Designing a minibinder for a Roadblock/LAMTOR2 domain protein

The surface covered by the binder combines an acidic loop carrying a phenylalanine, a helical stretch of small and hydrophobic side chains, and a pair of glutamates at the far end. It belongs to a Roadblock/LAMTOR2 domain-containing protein from Comamonadaceae. All structures and outcomes here are computed, so even a plausible effect on binding is a prediction and has not been measured.

Target sequence: MNLSPHLTLLAEKTLETLMEQVRGAVSAVLSTADGFDVASRADDAAQGARLAAMASSIAAICTVIGEESQIGEHHSIAIESKTGYVVMVHVTHPANPLILNLVADKTAVLAQMIYFAKQTASQLSEAWA

Starting binder, 89 residues: SGLTREELIAALPRLIRIYRRIMAALGRKIQRLEARLARAERAARGGSPADLREVAHTKRVLSIQEEFARETGRIMRQAIRELIREILS

This is the structural model for those sequences.
């Protein structure tokens, strides 16, 4: 899926704003369920593509886990590591569900990452409705 | 482990089911990417730089997804083998 140039610029500006809101933000990538980046703020294009592909696969695994654990479909995925955090949230899109991936270092507050990522996902979903 | 043999035996079909479902989900994504690559390659027969970039990009995504699926499968098969060994010990 490719966004129009206008929608791509809007998505990229929205990701930039998200990264400014989150202390220690490293990257933000919006991707399709198949692993294609549609917008990104990452070190370079190859990094954005890798993050998009990996987010897609992790979300697919988490969907299986949620069903097997009888807790239903996940709303978000959070990974806390020794050196940082990753948050992934669903973004509703008319043609295809999308995934918003946000990475930050240890200076971030995980609850704020989740809050702003969900807020951003809602803003994007409403813009495309 | 802290589980009884009966508990381990009961866990095995569930682990295998989870493995099969995860590999099927990853496989479906790979199949869609393979179809997309085939379409991109057909579109690129005219040599357009944009079409060639789409081929290269799709190949990169496919390669990452294939490696992820292979490693996921390896790890989950090892976990299944270890559970079987524990049941048999």
């Amino acid at each position: 899926m490719n966004l129009s140039p206008h929608l791509t610029l809007l998505a990229e500006k929205t990701l930039e704003t998200l990264m400014e809101q989150v202390r220690g933000a490293v990257s933000a990538v919006l991707s399709t369920a198949d692993g294609f980046d549609v917008a990104s703020r990452a070190d370079d294009a190859a990094q954005g593509a890798r993050l998009a592909a990996m987010a897609s696969s992790i979300a697919a695994i988490c969907t299986v886990i949620g069903e097997e654990s009888q807790i239903g479909e996940h709303h978000s995925i959070a990974i806390e590591s020794k050196t940082g955090y990753v948050v992934m949230v669903h973004v509703t899109h008319p043609a295809n569900p999308l995934i918003l991936n946000l990475v930050a270092d240890k200076t971030a507050v995980l609850a704020q990452m989740i809050y702003f990522a969900k807020q951003t996902a809602s803003q994007l979903s409403e813009a495309w409705a | 482990s802290g589980l009884t043999r009966e508990e381990l035996i009961a866990a095995l079909p569930r682990l295998i089911r989870i493995y099969r479902r995860i590999m099927a989900a990853l496989g479906r994504k790979i199949q869609r990417l393979e179809a997309r690559l085939a379409r991109a390659e057909r579109a690129a027969r005219g040599g357009s730089p944009a079409d060639l970039r789409e081929v290269a990009h799709t190949k990169r995504v496919l390669s990452i997804q294939e490696e992820f699926a292979r490693e996921t499968g390896r790890i989950m098969r090892q976990a299944i083998r270890e559970l079987i060994r524990e049941i048999l010990s």

The binder lays two helices across this surface. The first runs from the target's Glu67 and Glu68, past Val64, Ile61 and Ser57, to the loop spanning Ala33 to Asp37. The second returns over that loop's Phe36 toward the target's Arg50, Ala53 and Ser57. Every substitution is in the binder, and each design is compared with the template, meaning the best design so far, initially the starting sequence.

What does Ile18His do in the first helix? Predicted affinity decreases, and the template stays. Ile18 rests against the target's Glu68, whereas the histidine design cannot be placed on the target with confidence. A polar ring may be a poor replacement for an aliphatic group lying along the glutamate, but no reliable contacts are available to check this.

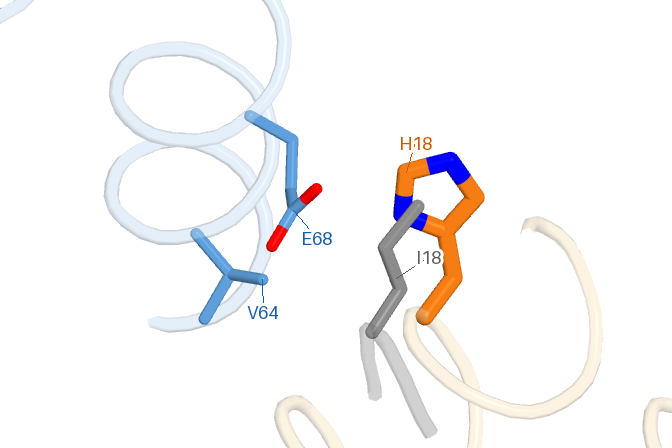
Ile18His is shown near the target's Val64 and Glu68, with the old side chain gray, the new one orange and target residues blue. These views use one predicted model apiece and draw its polar contacts as dashes; some don't hold up in repeat predictions, and the text doesn't count them.

How does Ala38Gly+Ser63Ala, with a substitution in each helix, compare? It scores about level with the template and is not kept. Neither position makes lasting contact with the target, before or after. The binder's Lys29 picks up a hydrogen bond to the target's Ser57, with no evident benefit.

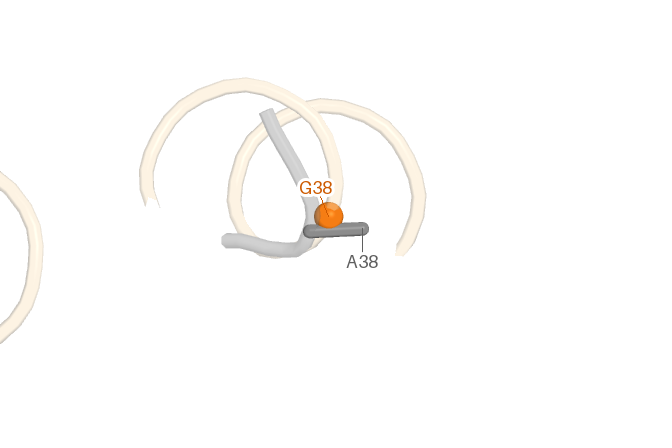
Ala38Gly is shown with no target residue close enough to draw.

What follows from Arg36Leu, in the first helix beside the target's loop? Predicted affinity increases, and this design becomes the template. The arginine lies against the target's Phe36, while leucine touches both Phe36 and Asp34. The binder's Leu26, Lys29 and Val61 also gain contact with the target's Ile61, Ala60 and Gly35, respectively. A compact hydrophobic side chain probably suits the aromatic ring and lets the helices settle closer.

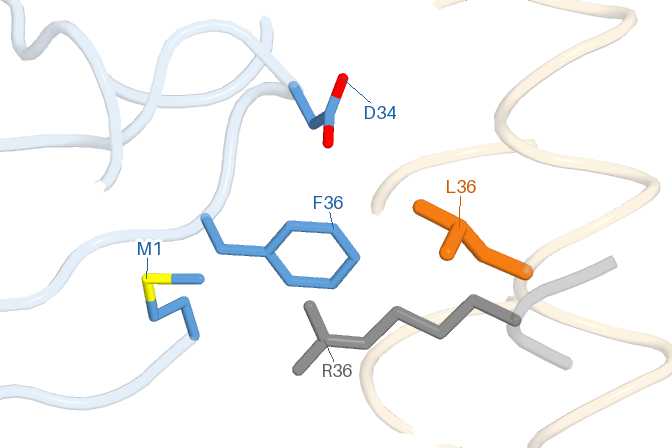
Arg36Leu is shown with the target's Met1, Asp34 and Phe36.

How does Arg14Leu fare, early in the first helix? By the model, it is less likely to bind, so the arginine stays. Arg14 only grazes the target's Glu68 and Ser69 in the template, yet the leucine design has no dependable bound arrangement. Positive charge near the glutamates may be useful even without close contact.

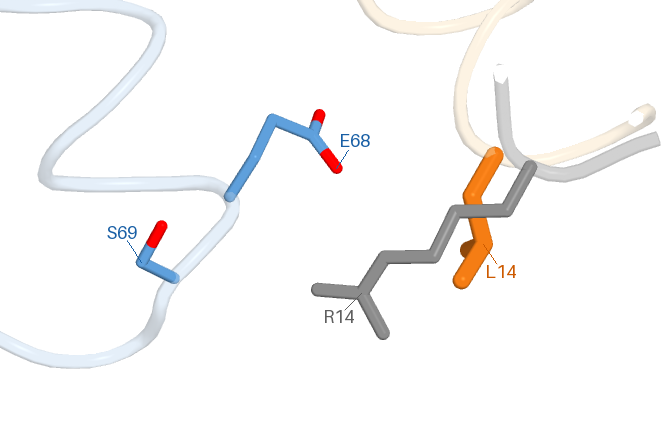
Arg14Leu is shown with the target's Glu68 and Ser69.

What happens with Lys29Thr+Val61Ile? The design scores below the template and is set aside. The binder's Lys29 hydrogen-bonds to the target's Ala33 backbone and Ser56 and lies against Ser56 and Ala60, while its Val61 touches the target's Gly35 and Phe36. The model cannot confidently dock the variant. Threonine probably lacks the lysine's reach, and isoleucine may crowd the loop, but their effects cannot be separated.

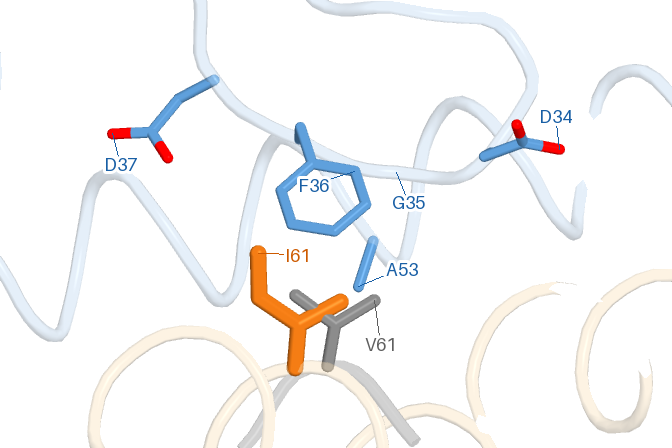
Val61Ile is shown with the target's Asp34, Gly35, Phe36, Asp37 and Ala53.

Where does Ile18Val+Thr58Ile stand? Its predicted affinity decreases, and neither substitution is kept. The binder's position 18 still meets the target's Glu68, and position 58 still meets Phe36. The losses are elsewhere: the binder's Leu36 leaves the target's Asp34, and His57 gives up a hydrogen bond to Asp37. Either substitution might shift the binder slightly against the loop.

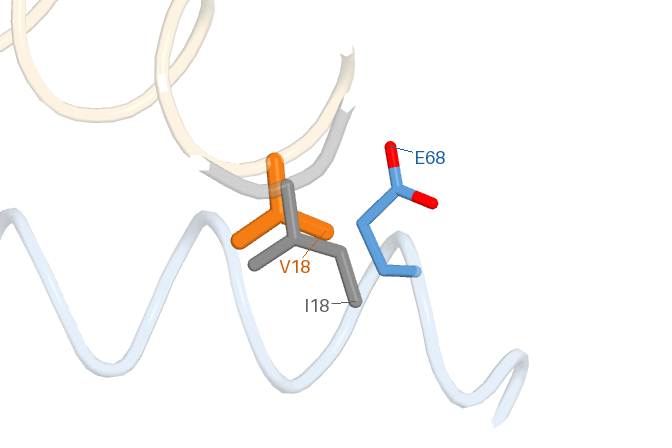
Ile18Val is shown with the target's Glu68.

What is the effect of Phe68Val in the second helix? It makes binding less likely in the model and is dropped. The binder's Phe68 spreads over the target's Ser57, Ile58 and Ile61, while valine merely brushes Ser57. The binder's Leu26 also loses the target's Ile61, and hydrogen bonds from Lys29 and Gln65 rearrange. Valine seems too small to cover this hydrophobic patch.

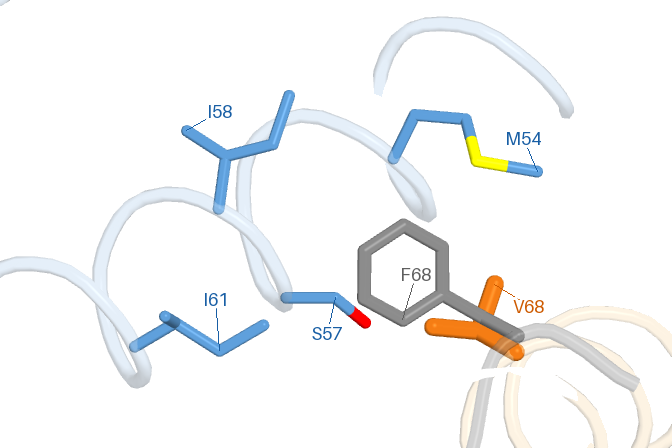
Phe68Val is shown with the target's Met54, Ser57, Ile58 and Ile61.

How does the model treat Arg21Gln+Thr58Leu? Predicted affinity decreases sharply, leaving the template unchanged. The binder's Arg21 forms salt bridges with the target's Glu67 and Glu68, and Thr58 touches the target's Phe36. The variant's placement is too uncertain to yield contacts. Neutral glutamine cannot form salt bridges, which is a plausible cause, although the leucine may contribute too.

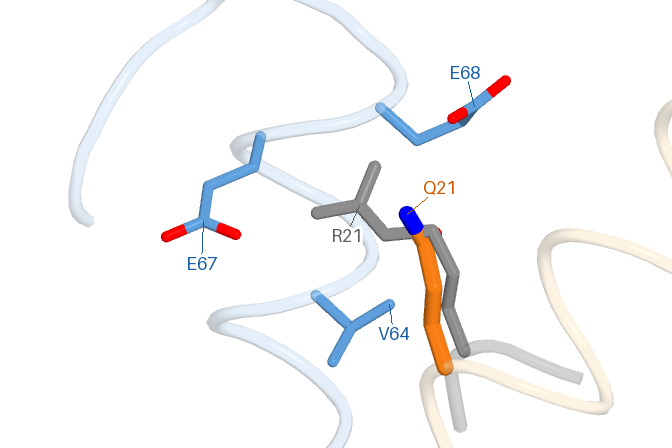
Arg21Gln is shown with the target's Val64, Glu67 and Glu68.

What comes of His57Arg, where the second helix meets the target's loop? It scores above the template and takes its place, carrying Leu36 along. Histidine offers a hydrogen bond to the target's Asp37. Arginine forms a salt bridge with that aspartate, hydrogen-bonds to its backbone and leans on Phe36. Its length and positive charge appear well matched to an acid next to an aromatic ring.

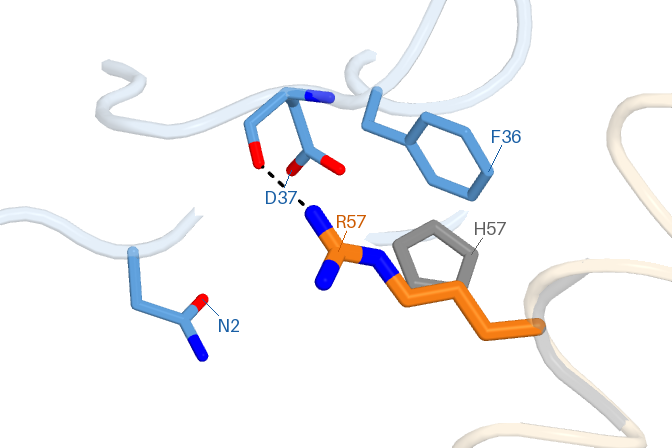
His57Arg is shown with the target's Asn2, Phe36 and Asp37.

Does Arg45Gln, late in the first helix, alter the prediction? Predicted affinity is essentially unchanged, and the template is retained. Neither side chain keeps in touch with the target, so this charge is probably too remote to matter.

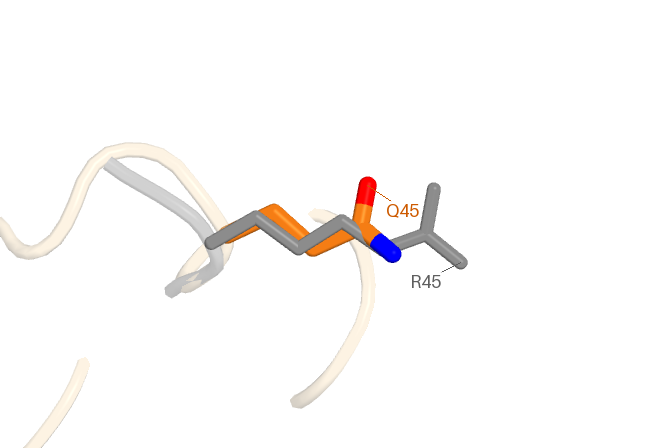
Arg45Gln is shown with no target residue within drawing range.

What does Arg14Leu do now that the template contains Arg57? Predicted affinity again decreases, and Arg14 remains. The arginine's faint contact with the target's Glu68 disappears with leucine, and the binder's Lys29 loses touch with the target's Ser57. The repeated result fits a role for charge near the glutamates, though that remains an inference.

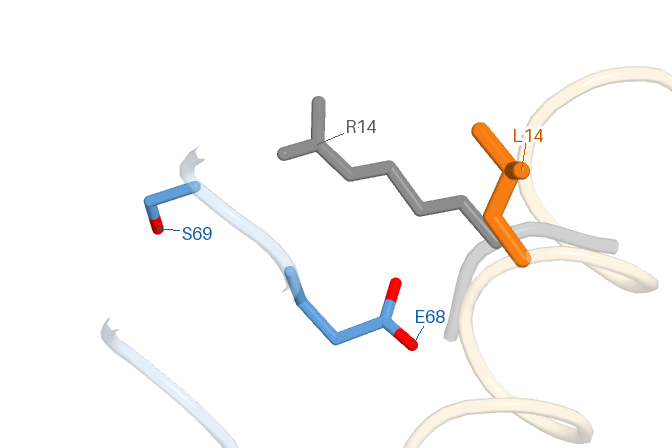
Arg14Leu is shown beside the target's Glu68 and Ser69.

How does Ile64Val in the second helix compare? It is about as likely to bind, by the model, and is not adopted. Isoleucine touches the target's Arg50 and Ala53, while the shorter valine reaches only Ala53. The contact with Arg50 seems to add little.

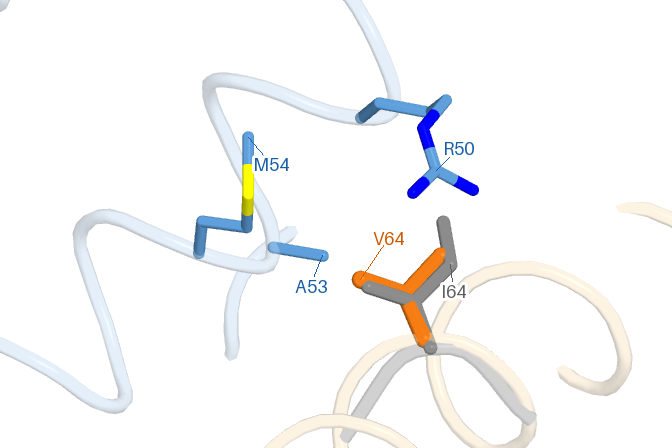
Ile64Val is shown with the target's Arg50, Ala53 and Met54.

What results from Arg32Ile+Val61Asn, both facing the target's loop? Predicted affinity increases, and both substitutions join Leu36 and Arg57 in the new template. Ile32 gives up the arginine's salt bridge to the target's Asp34 and scarcely reaches that residue. Asn61 keeps valine's contacts with the target's Gly35 and Phe36 and adds hydrogen bonds to the backbone of Asp34 and Gly35.

Nearby, the binder's Gln65 trades its hydrogen bond to the target's Ala53 backbone for one to Ser57, while settling against Ala53. The binder's Phe68 reaches the target's Met54, and Lys29 lets go of Ser56 and Ser57. Loops often leave backbone groups free for an amide to bond with, but this design alone cannot apportion the credit.

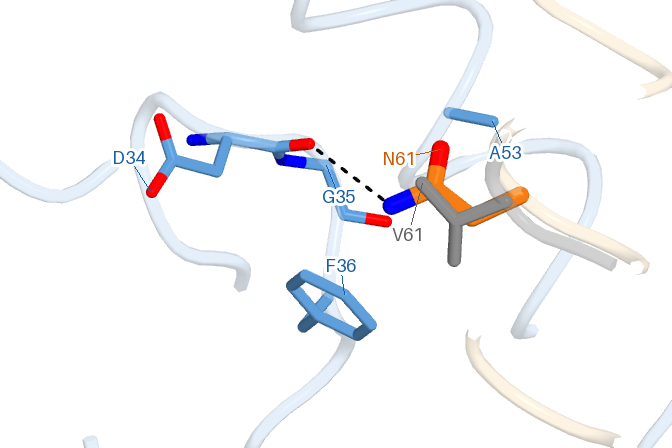
Val61Asn is shown with the target's Asp34, Gly35, Phe36 and Ala53.

How does Asn61Val+Arg85Ala perform? It scores below the template and is discarded. Valine still touches the target's Gly35 and Phe36 but cannot hydrogen-bond to the loop through its side chain. The binder's Gln65 and Phe68 lose their new contacts, while earlier hydrogen bonds to the target's Ser56 and Ala53 return. Position 85, late in the second helix, stays clear of the target with either residue, so position 61 is the likelier cause.

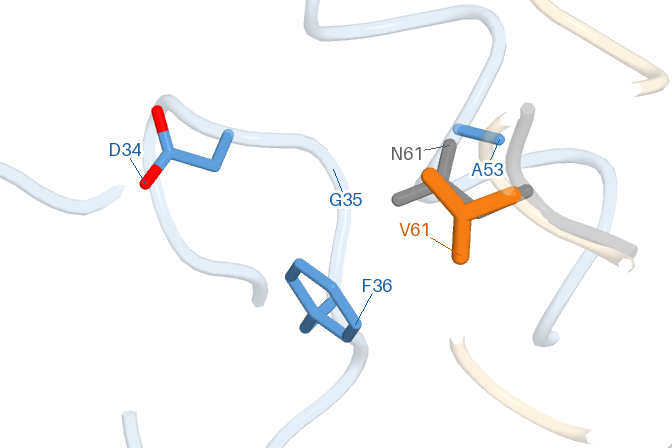
Asn61Val is shown with the target's Asp34, Gly35, Phe36 and Ala53.

And what of Leu36Arg+Asn61Val, which restores two starting residues? The model finds it less likely to bind, and the template holds. Either residue at the binder's position 36 touches the target's Phe36. Valine again forfeits the bonds to the loop backbone, and the surrounding contacts shift as in the previous design. Both reversions may contribute.

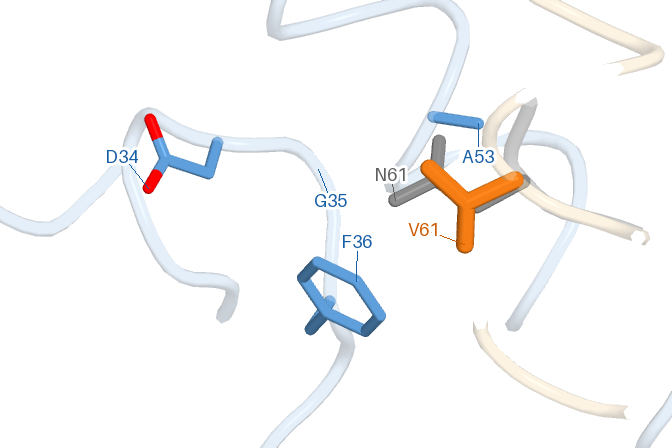
Asn61Val is shown beside the target's Asp34, Gly35, Phe36 and Ala53.

What happens when Leu26Phe+Phe68Tyr enlarges a side chain on each helix? The design scores far below the template and is not carried forward. Phe26 keeps leucine's contacts with the target's Ser57 and Ile61, but Tyr68 leaves Ile61 and touches Ala53, along with Met54 and Ser57. The binder's Lys29 loses the target's Ala60, and Gln65 loses its bond to the Asp34 backbone. Added bulk or the new hydroxyl may disturb the fit, though neither substitution is isolated.

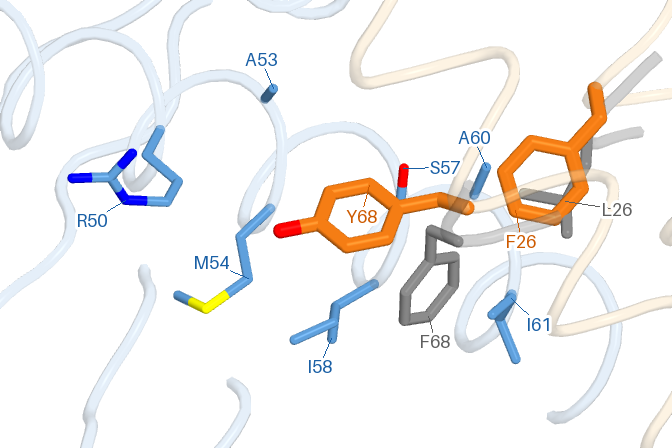
Phe68Tyr and Leu26Phe are shown with the target's Arg50, Ala53, Met54, Ser57, Ile58, Ala60 and Ile61.

What does Asn61Val do on its own? Predicted affinity decreases steeply, so asparagine stays. The hydrogen bonds to the target's Asp34 and Gly35 backbone vanish, as do the contacts of the binder's Gln65 with Ala53 and Ser57 and of Phe68 with Met54. Since Ile32 is still present, this supports crediting asparagine for the gain from Arg32Ile+Val61Asn. The contacts do not explain why the paired reversions cost less.

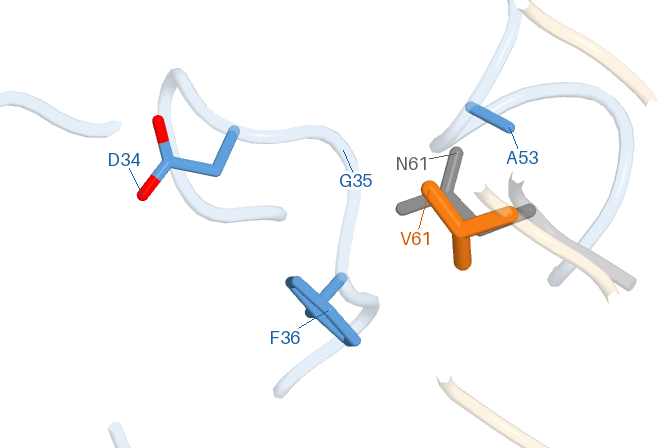
Asn61Val is shown among the target's Asp34, Gly35, Phe36 and Ala53.

How does Asn61Ile fare in the same place? By the model, it is much less likely to bind, and it is not kept. Isoleucine touches the target's Gly35 and Phe36 without bonding to the backbone, and the binder's Gln65 again loses Ala53 and Ser57. Lys29 regains its bond to the target's Ser56, and Leu36 its contact with Asp34. Extra hydrophobic contact apparently cannot replace the amide.

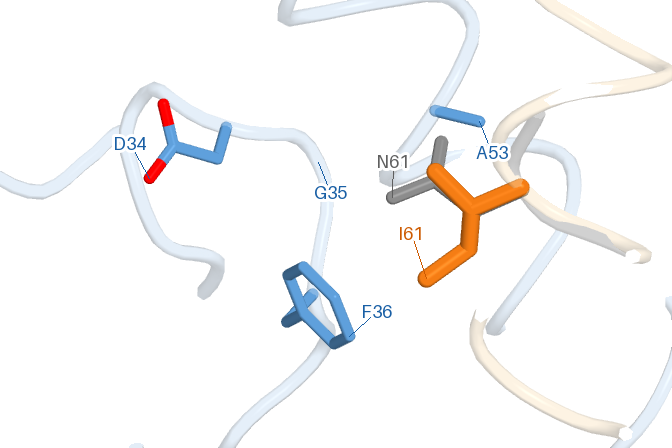
Asn61Ile is shown with the target's Asp34, Gly35, Phe36 and Ala53.

What about Asn61Ser, with its small polar side chain? It scores far below the template, which keeps Asn61. Serine hydrogen-bonds to the target's Gly35 backbone but loses the bond to Asp34 and the close fit against Gly35 and Phe36. Taken with valine and isoleucine, this suggests the position needs both hydrogen bonding and enough size to fill the space.

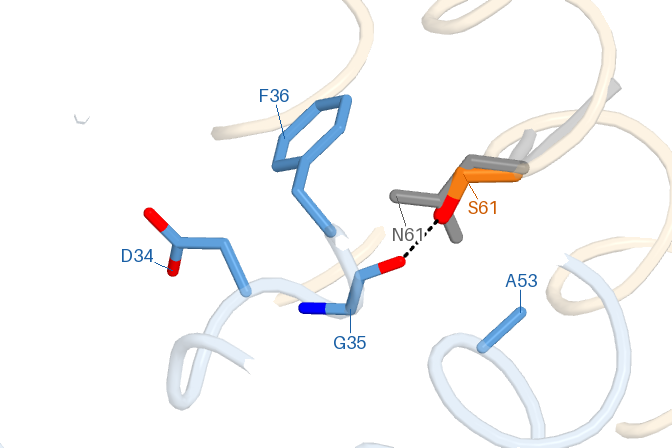
Asn61Ser is shown with the target's Asp34, Gly35, Phe36 and Ala53.

The best design overall is the starting binder with Arg32Ile+Arg36Leu+His57Arg+Val61Asn. It scores far above the start, and its interface is predicted with confidence.

Final sequence: SGLTREELIAALPRLIRIYRRIMAALGRKIQILEALLARAERAARGGSPADLREVARTKRNLSIQEEFARETGRIMRQAIRELIREILS

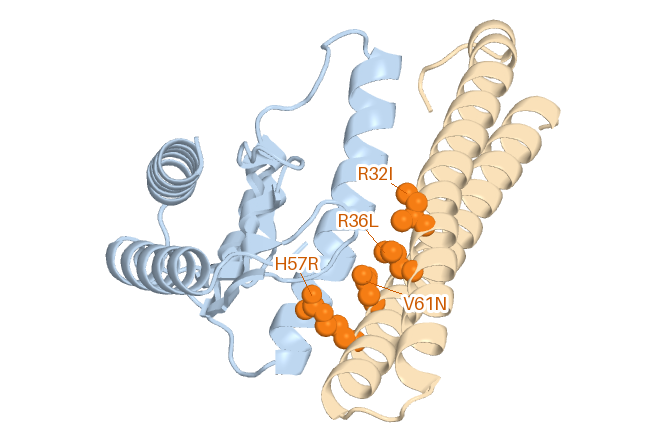
The whole final complex is shown with the target pale blue, the binder pale orange and side chains that differ from the start as orange spheres.

At the target's loop, the predictions favor asparagine at binder position 61 to bond with the Asp34 and Gly35 backbone, arginine at 57 to pair with Asp37, and leucine at 36 against Phe36. The binder's Leu33 and Thr58 also flank that ring, while Lys29 and Gln65 bond to the loop backbone. Over the target's Met54, Ser57, Ile61 and Val64, the favored design uses hydrophobic Ile22, Leu26 and Phe68. At the target's Glu67 and Glu68, it keeps arginines at 14, 17 and 21, with isoleucine at 18.

The predictions argue against valine, isoleucine or serine at binder position 61, valine at 68, histidine at 18, enlarging 26 and 68 together, and removing positive charge near the glutamates. Positions 38, 45, 63 and 64 appear tolerant of the substitutions tried.